# Mutating a minibinder against an archaeal SWIM-type domain protein

The target is a SWIM-type domain-containing protein from Archaea, or possibly one domain of it.

Target sequence: MKCIEEAALDAMDSREELKLLEEICDKAREKERLDGEEVERLREIFGERFDRAWRLVEEGRIKRYVFQPSGRIMWIAVGKEKEYLLLPEAAYCSCDDFYYRVVDGEAALCYHLIAQRLAEALGRFEEVYEGDEFYDDLMAEWRSQALEG

Starting binder sequence: NEELKRQLRELYEKIKGMPSEFERLRRRVVQQYRFVSQHENVDKEAVQIAIEPMRGEFEELKARLEAAQ

Here is the predicted structure of the unmutated complex.
Amino acid sequence: MKCIEEAALDAMDSREELKLLEEICDKAREKERLDGEEVERLREIFGERFDRAWRLVEEGRIKRYVFQPSGRIMWIAVGKEKEYLLLPEAAYCSCDDFYYRVVDGEAALCYHLIAQRLAEALGRFEEVYEGDEFYDDLMAEWRSQALEG
Amino acid sequence: NEELKRQLRELYEKIKGMPSEFERLRRRVVQQYRFVSQHENVDKEAVQIAIEPMRGEFEELKARLEAAQ
Repeated sequence: MKCIEEAALDAMDSREELKLLEEICDKAREKERLDGEEVERLREIFGERFDRAWRLVEEGRIKRYVFQPSGRIMWIAVGKEKEYLLLPEAAYCSCDDFYYRVVDGEAALCYHLIAQRLAEALGRFEEVYEGDEFYDDLMAEWRSQALEG
Repeated sequence: NEELKRQLRELYEKIKGMPSEFERLRRRVVQQYRFVSQHENVDKEAVQIAIEPMRGEFEELKARLEAAQ
């Protein structure tokens, strides 16, 4: 059995997708929009994933929870059947696409994570304010939905 | 990052010899380890939150395997 270090080296390196997305998002953040050229490039890089991600952004399905007074942030994608927990700083999503594409090594990002990066960069997300006293309960609920898988 | 890598290595060692039902979890742990190794300044809290579902899934799969004996 390979050690984890060897297994991690054998996995497909998909860091290029993440770097390219971050570069485009940095420029889009400064302009507060995506140009046609940027859209074409995102479609070239991500294909159908970009189209699905953009639809989520357009439909207002990306939410940023802000807990007060701590300032803690949690990202949620609202699907048709359930909500998906997004931890972009860990490159994690609780959705099936994450497990089929990212965990199996086909991609660096599922379409929910792409949507979150675009939504954050463009300021196109619903912001929800909650008290810190609700953080543990809400987090437990979101984790429970992830385990239901 | 070394503490996060230690936690992931520890979990991986528990999983790597398990039956095929654990294969997706093993790949998930490897993916997280790769992410932590490739990024110098990860958000430790976010990664820790992502690790907890992996531990929960491991315990659930282990319980199912033991119940099938």

Nothing here is measured in a lab: the structures are predicted by a model, and each effect is judged by how that model scores the interface.

## Trial 1

Q: What does R28Q+I49L, in binder helices 2 and 3, do to the starting design?

A: Predicted binding is about the same. One mutation removes a charge and the other reshapes a hydrophobic side chain, but neither design can be placed reliably on the target, so there are no contacts to compare.

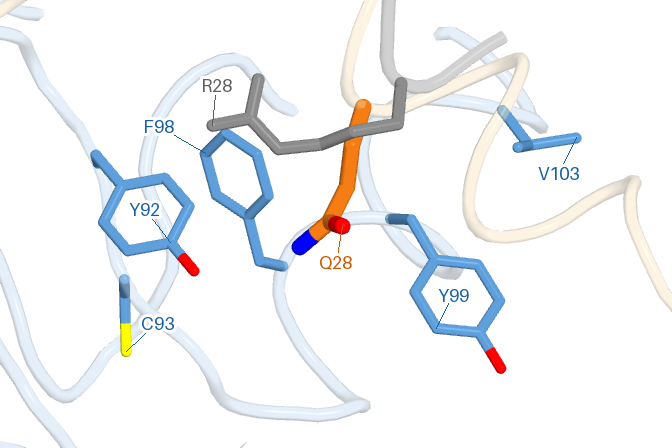
R28Q near target Tyr92, Cys93 and Phe98, with the old side chain gray, the new one orange and target residues blue. In every panel, a dashed line is a polar contact in that particular model; a bond that most other predictions lack is treated as absent in the text.

## Trial 2

Q: How does R9K+Y33R, in helices 1 and 2, compare with the start?

A: The two are about level by the score. Position 9 stays positive and position 33 trades an aromatic ring for a charge, while the binder's placement remains uncertain.

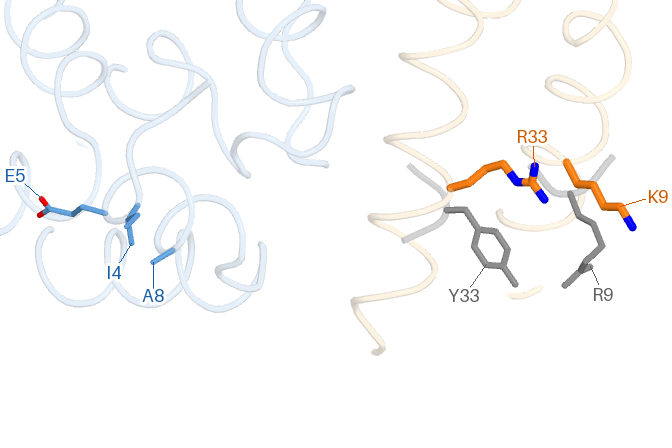
R9K+Y33R beside target Ile4, Glu5 and Ala8.

## Trial 3

Q: What if R24I+F35I puts two isoleucines into helix 2?

A: Predicted binding hardly moves. Branched hydrophobic side chains replace a charge and a ring, and the model still finds no dependable way to dock the binder.

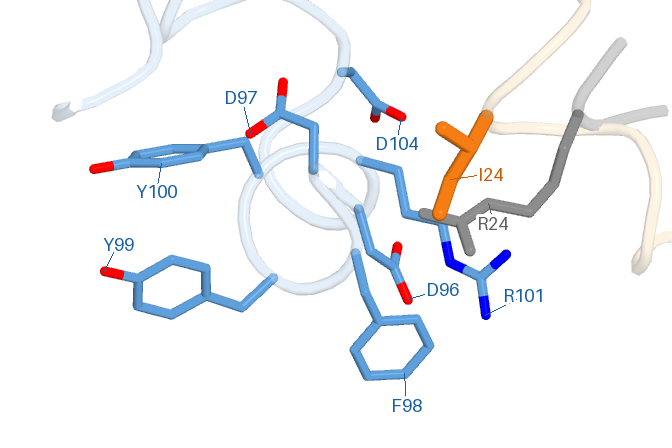
R24I with target residues including Asp96, Asp97 and Tyr99.

## Trial 4

Q: What does R28Q do alone?

A: It leaves predicted binding essentially unchanged. A neutral amide at this helix 2 position does not settle how the proteins meet, and the start remains the working design.

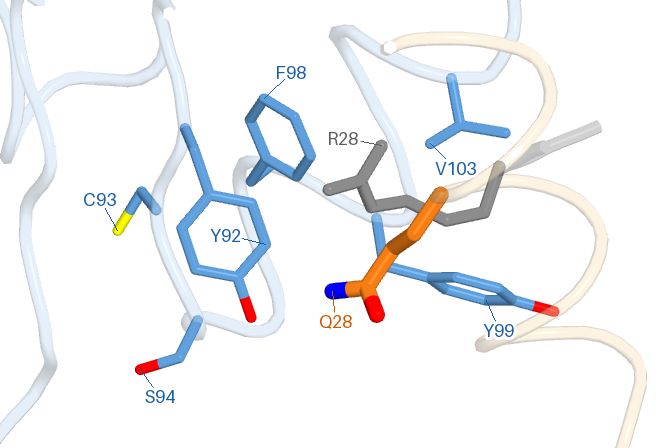
R28Q near target Tyr92, Cys93 and Ser94.

## Trial 5

Q: How does F35L+D43Y, in helix 2 and the following loop, fare?

A: It is predicted to impair binding and is dropped. Position 35 loses its ring, and position 43 gains one in place of an acid. With neither placement trustworthy, contacts cannot explain the decline.

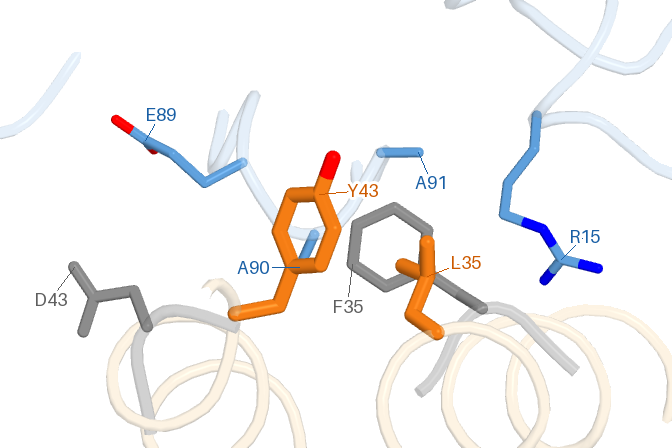
F35L+D43Y with target Arg15, Glu89, Ala90 and Ala91.

## Trial 6

Q: What follows from Y12W+P53N, in helices 1 and 3?

A: Predicted binding is far stronger, and this becomes the working design. The binder now has a well-defined placement. Its Trp12 lies against target Cys3, Ile4 and Ala7 and hydrogen-bonds to the backbone of target Lys2. Its Asn53 hydrogen-bonds to target Tyr92 and Arg143.

The larger ring plausibly covers more nonpolar surface, while replacing proline may steady helix 3 as well as supplying an amide. The mutations arrive together, so neither can claim the gain alone.

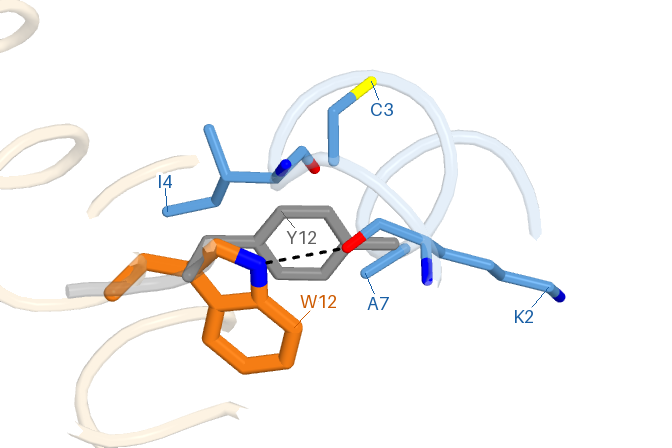
Y12W beside target Lys2, Cys3, Ile4 and Ala7.

## Trial 7

Q: What happens when F35V shortens a helix 2 side chain?

A: The variant is inferior by the score. Binder Phe35 rests against target Glu89, Ala90 and Ala91, whereas valine only grazes the two alanines. The hydrogen bond from binder Arg64 to target Ser144 also disappears. Valine is hydrophobic, but seems too short to cover this patch.

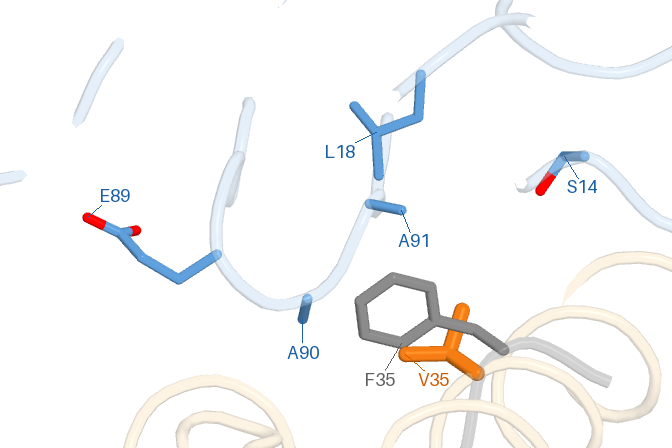
F35V near target Glu89, Ala90 and Ala91.

## Trial 8

Q: How does R24S+I49Y, in helices 2 and 3, affect the working design?

A: Predicted binding is weaker. Binder Arg24 forms a salt bridge with target Asp96 and a hydrogen bond to the backbone of target Leu147, while serine merely brushes the Asp96 loop. Binder Tyr49 keeps isoleucine's contact with target Leu87 and adds Met139 and a hydrogen bond to Tyr135. The losses at 24 may outweigh these additions, though the tyrosine could carry its own cost.

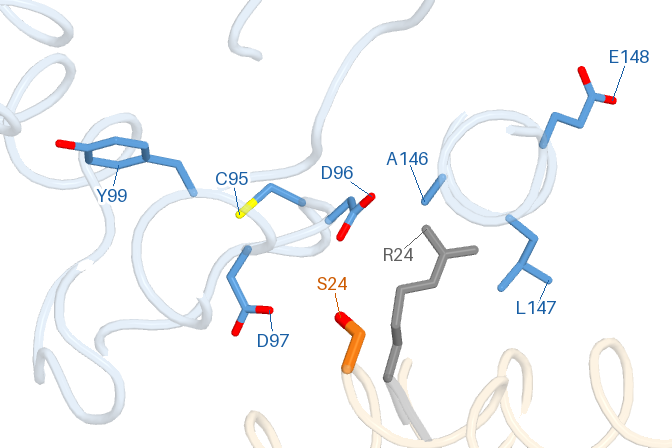
R24S with target Cys95, Asp96, Asp97 and Leu147.

## Trial 9

Q: What is the effect of L61D in helix 3?

A: It is predicted to impair binding. Binder Leu61 sits against target Leu147, while aspartate finds no lasting partner. Nearby, binder Glu57 loses its packing against target Arg143, and binder Arg64 its hydrogen bond to target Ser144. A short, charged side chain is probably a poor match for this nonpolar spot.

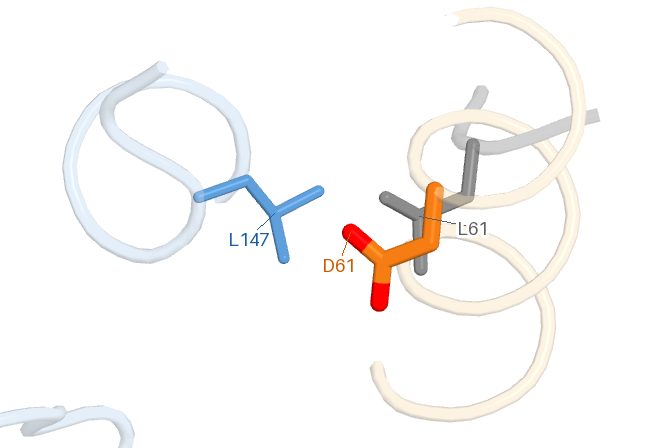
L61D beside target Leu147.

## Trial 10

Q: Where does Q38S+N53V, in helices 2 and 3, leave the design?

A: It is inferior by the score. Binder Ser38 retains contact with target Arg15 but lacks glutamine's hydrogen bond to target Ser14. Binder Val53 touches target Leu85 and Arg143, yet its side chain cannot make asparagine's hydrogen bonds to target Tyr92 and Arg143. Losing these polar links may be the cost, though the two positions cannot be separated.

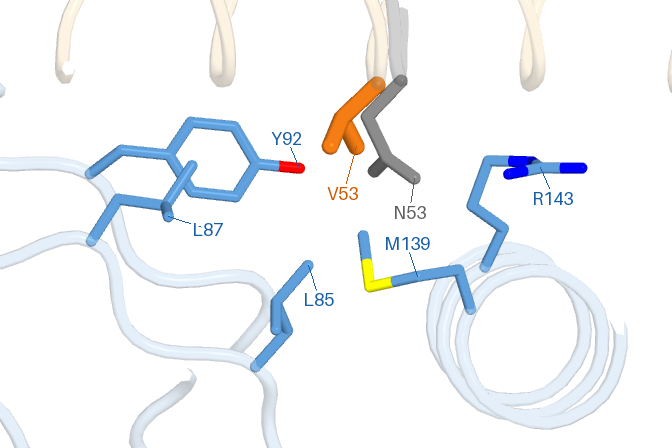
N53V among target Leu85, Tyr92 and Arg143.

## Trial 11

Q: What comes of I49R+R64H, both in helix 3?

A: Predicted binding is far weaker, and the model no longer places the binder reliably. In the working design, Ile49 contacts target Leu87, and Arg64 reaches target Ser144 and Leu147. A charge beside the nonpolar Leu87 is a plausible culprit, but the shorter histidine may contribute.

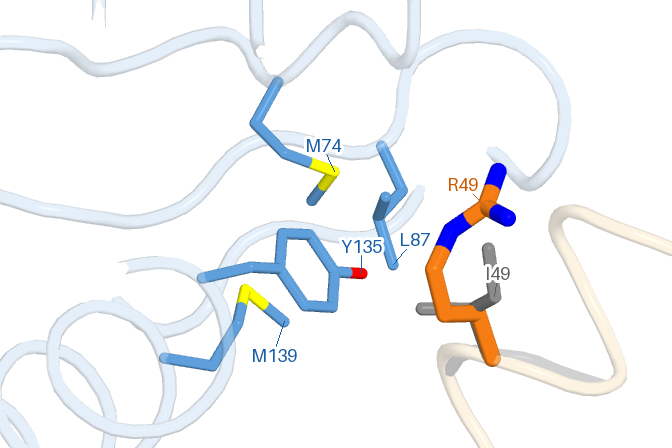
I49R, laid onto the earlier design's pose, near target Met74, Leu87, Tyr135 and Met139.

## Trial 12

Q: How about R24W+V47K, in helices 2 and 3?

A: The pair is predicted to impair binding. Binder Trp24 lies along target Asp96, Asp97 and Phe98, without arginine's salt bridge or its hydrogen bond to the target backbone. Binder Lys47 keeps valine's contact with target Ala90 and adds a hydrogen bond to its backbone. Together with trial 8, this suggests that the acidic loop prefers a positive residue at 24, although neither trial isolates it.

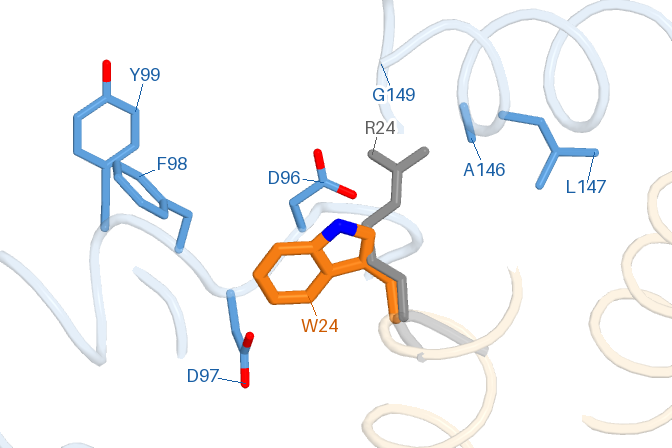
R24W with target Asp96, Asp97, Phe98 and Tyr99.

## Trial 13

Q: What does F35K do in helix 2?

A: It is far inferior by the score. The phenyl ring that covers target Ala90 and Ala91 gives way to a flexible, charged chain, and the binder's placement becomes uncertain. Lysine fares worse than valine, which suggests that this patch needs nonpolar character as well as size.

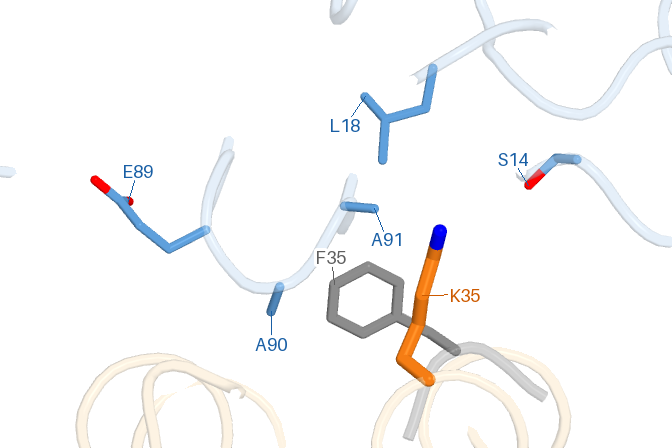
F35K near target Leu18, Glu89, Ala90 and Ala91.

## Trial 14

Q: What happens with Q38E+H39R, where helix 2 runs into a loop?

A: Predicted binding is about the same, so the working design stays. Binder Glu38 gains a salt bridge with target Arg15 but sits near the like charge of target Asp13. Binder Arg39 exchanges histidine's contacts with target Arg15 and Leu18 for a hydrogen bond to target Ser14. The gains and losses may cancel.

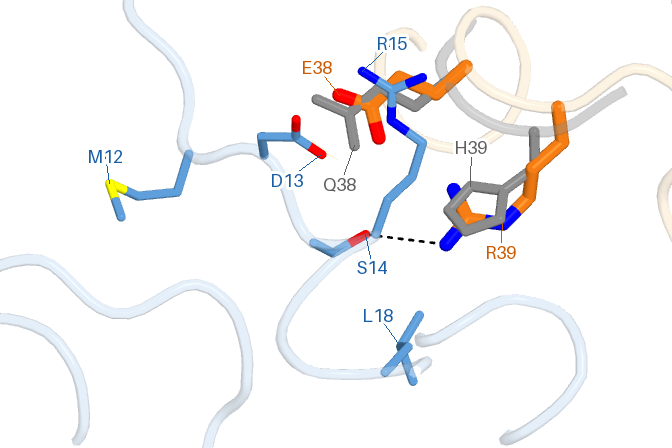
Q38E+H39R beside target Asp13, Ser14, Arg15 and Leu18.

## Trial 15

Q: What does Q31R, in helix 2, change?

A: It is predicted to improve binding and joins the working design. Binder Gln31 touches target Val102, whereas arginine forms a salt bridge with target Asp97 and leans on Tyr100. Binder Arg27 now pairs with Asp97 too, despite nearing target Arg101. Better charge matching with this acidic loop probably outweighs the contacts lost elsewhere, at target Tyr92 and Ser144.

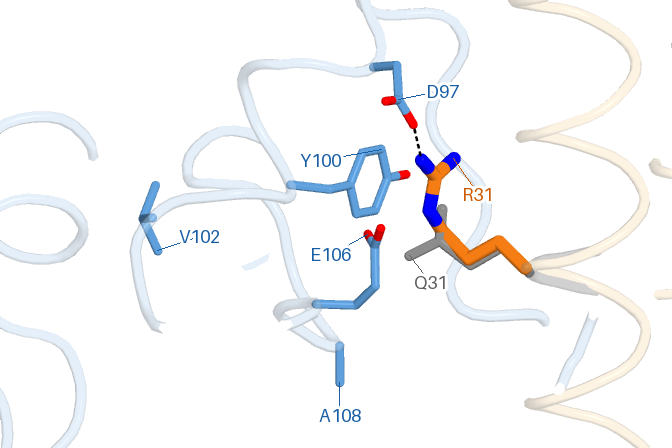
Q31R with target Asp97, Tyr100 and Val102.

## Trial 16

Q: How does R28V+H39R, in helix 2 and the loop after it, compare?

A: Predicted binding is much weaker. Binder Arg28 hydrogen-bonds to the backbone of target Cys93 and Cys95, while valine keeps only a contact with target Tyr92. Binder Arg39 only skims target Arg15, against which histidine rests. H39R is tolerated in trial 14, so the lost backbone bonds are the likelier cause, though that trial has a different background.

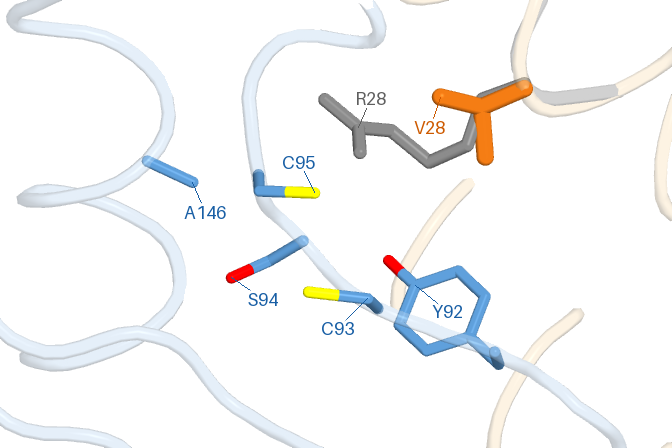
R28V near target Tyr92, Cys93, Ser94 and Cys95.

## Trial 17

Q: What results from K16G+E60R, in helices 1 and 3?

A: The pair is predicted to impair binding severely. Binder Gly16 loses most of lysine's contact with target Met1, while position 60 touches target Leu147 either way. Elsewhere, the losses include the hydrogen bond from binder Asn53 to target Tyr92. These changes hardly explain so large a drop. Glycine may loosen helix 1, or the charge reversal may be unwelcome near target Arg143.

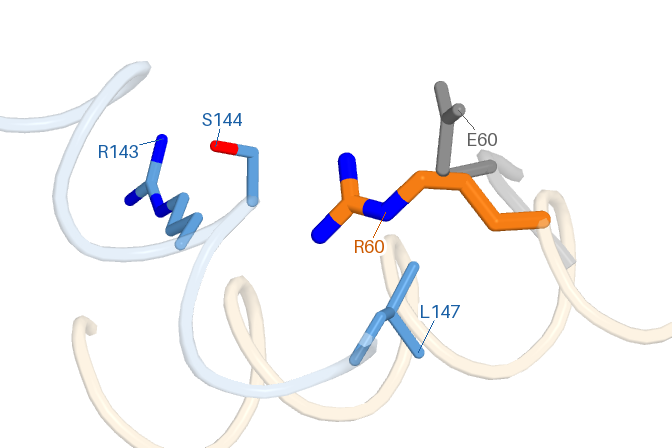
E60R with target Arg143, Ser144 and Leu147.

## Trial 18

Q: What does R28Q+Q38E, both in helix 2, do?

A: It is superior by the score and is carried forward. Binder Gln28 keeps the hydrogen bond to the backbone of target Cys93, which valine cannot make, but gives up the one to Cys95. Binder Glu38 stays against target Arg15, near Asp13, without glutamine's hydrogen bonds. Binder Arg34 gains contacts with target Ala11 and Asp13, while binder Arg24 loses its salt bridge to target Asp96.

This mixed exchange does not clearly explain the gain. Both mutations appear in earlier neutral trials, so their value may depend on context.

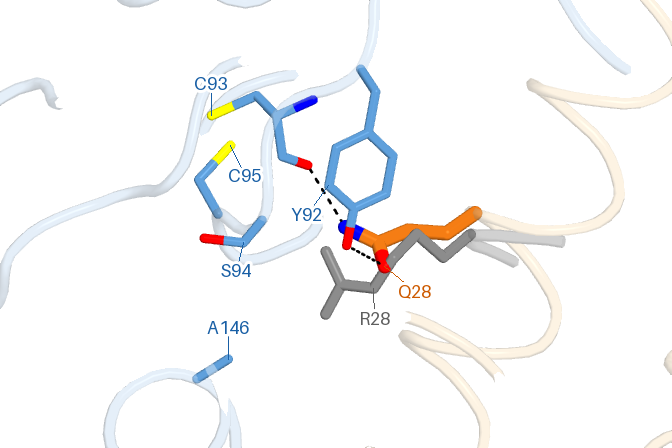
R28Q beside target Tyr92, Cys93, Ser94 and Cys95.

## Trial 19

Q: What is the effect of L8V+E38G, in helices 1 and 2?

A: Predicted binding barely changes, and the pair is not kept. Binder Val8 loses leucine's faint contact with target Ile4. Binder Gly38 hydrogen-bonds through its backbone to target Arg15, shedding both glutamate's packing there and its like charge near target Asp13. The side chain at 38 appears dispensable here.

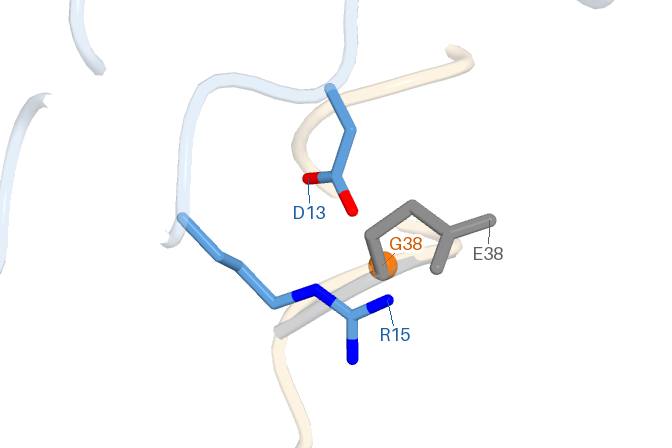
E38G near target Asp13 and Arg15.

## What this target wants from a binder

The best design comes from trial 18 and carries Y12W+R28Q+Q31R+Q38E+P53N. Its interface is confidently modelled, and its predicted binding is far stronger than that of the start.

Final sequence: NEELKRQLRELWEKIKGMPSEFERLRRQVVRQYRFVSEHENVDKEAVQIAIENMRGEFEELKARLEAAQ

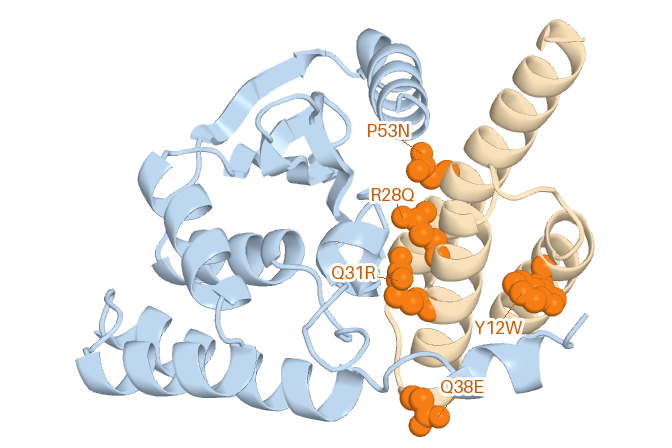
The whole final complex, with the target pale blue, the binder pale orange and the side chains that differ from the start as orange spheres.

The predictions favor tryptophan at binder position 12, against the target's first residues, together with asparagine at 53, bonding to target Tyr92 and Arg143. Along the target loop from Cys93 to Asp97, they favor arginine at 31, probably arginine at 24, and a side chain at 28 that can hydrogen-bond to the backbone, such as glutamine. Nonpolar patches are best served by phenylalanine at 35 over target Ala90 and Ala91, leucine at 61 against target Leu147, and probably isoleucine at 49 beside target Leu87. Position 38 is more forgiving.

Single mutations argue against a small or charged residue at 35 and an acid at 61. With less certainty, because they come in pairs, the predictions also disfavor valine at 28 or 53, arginine at 49 with histidine at 64, and glycine at 16 with arginine at 60.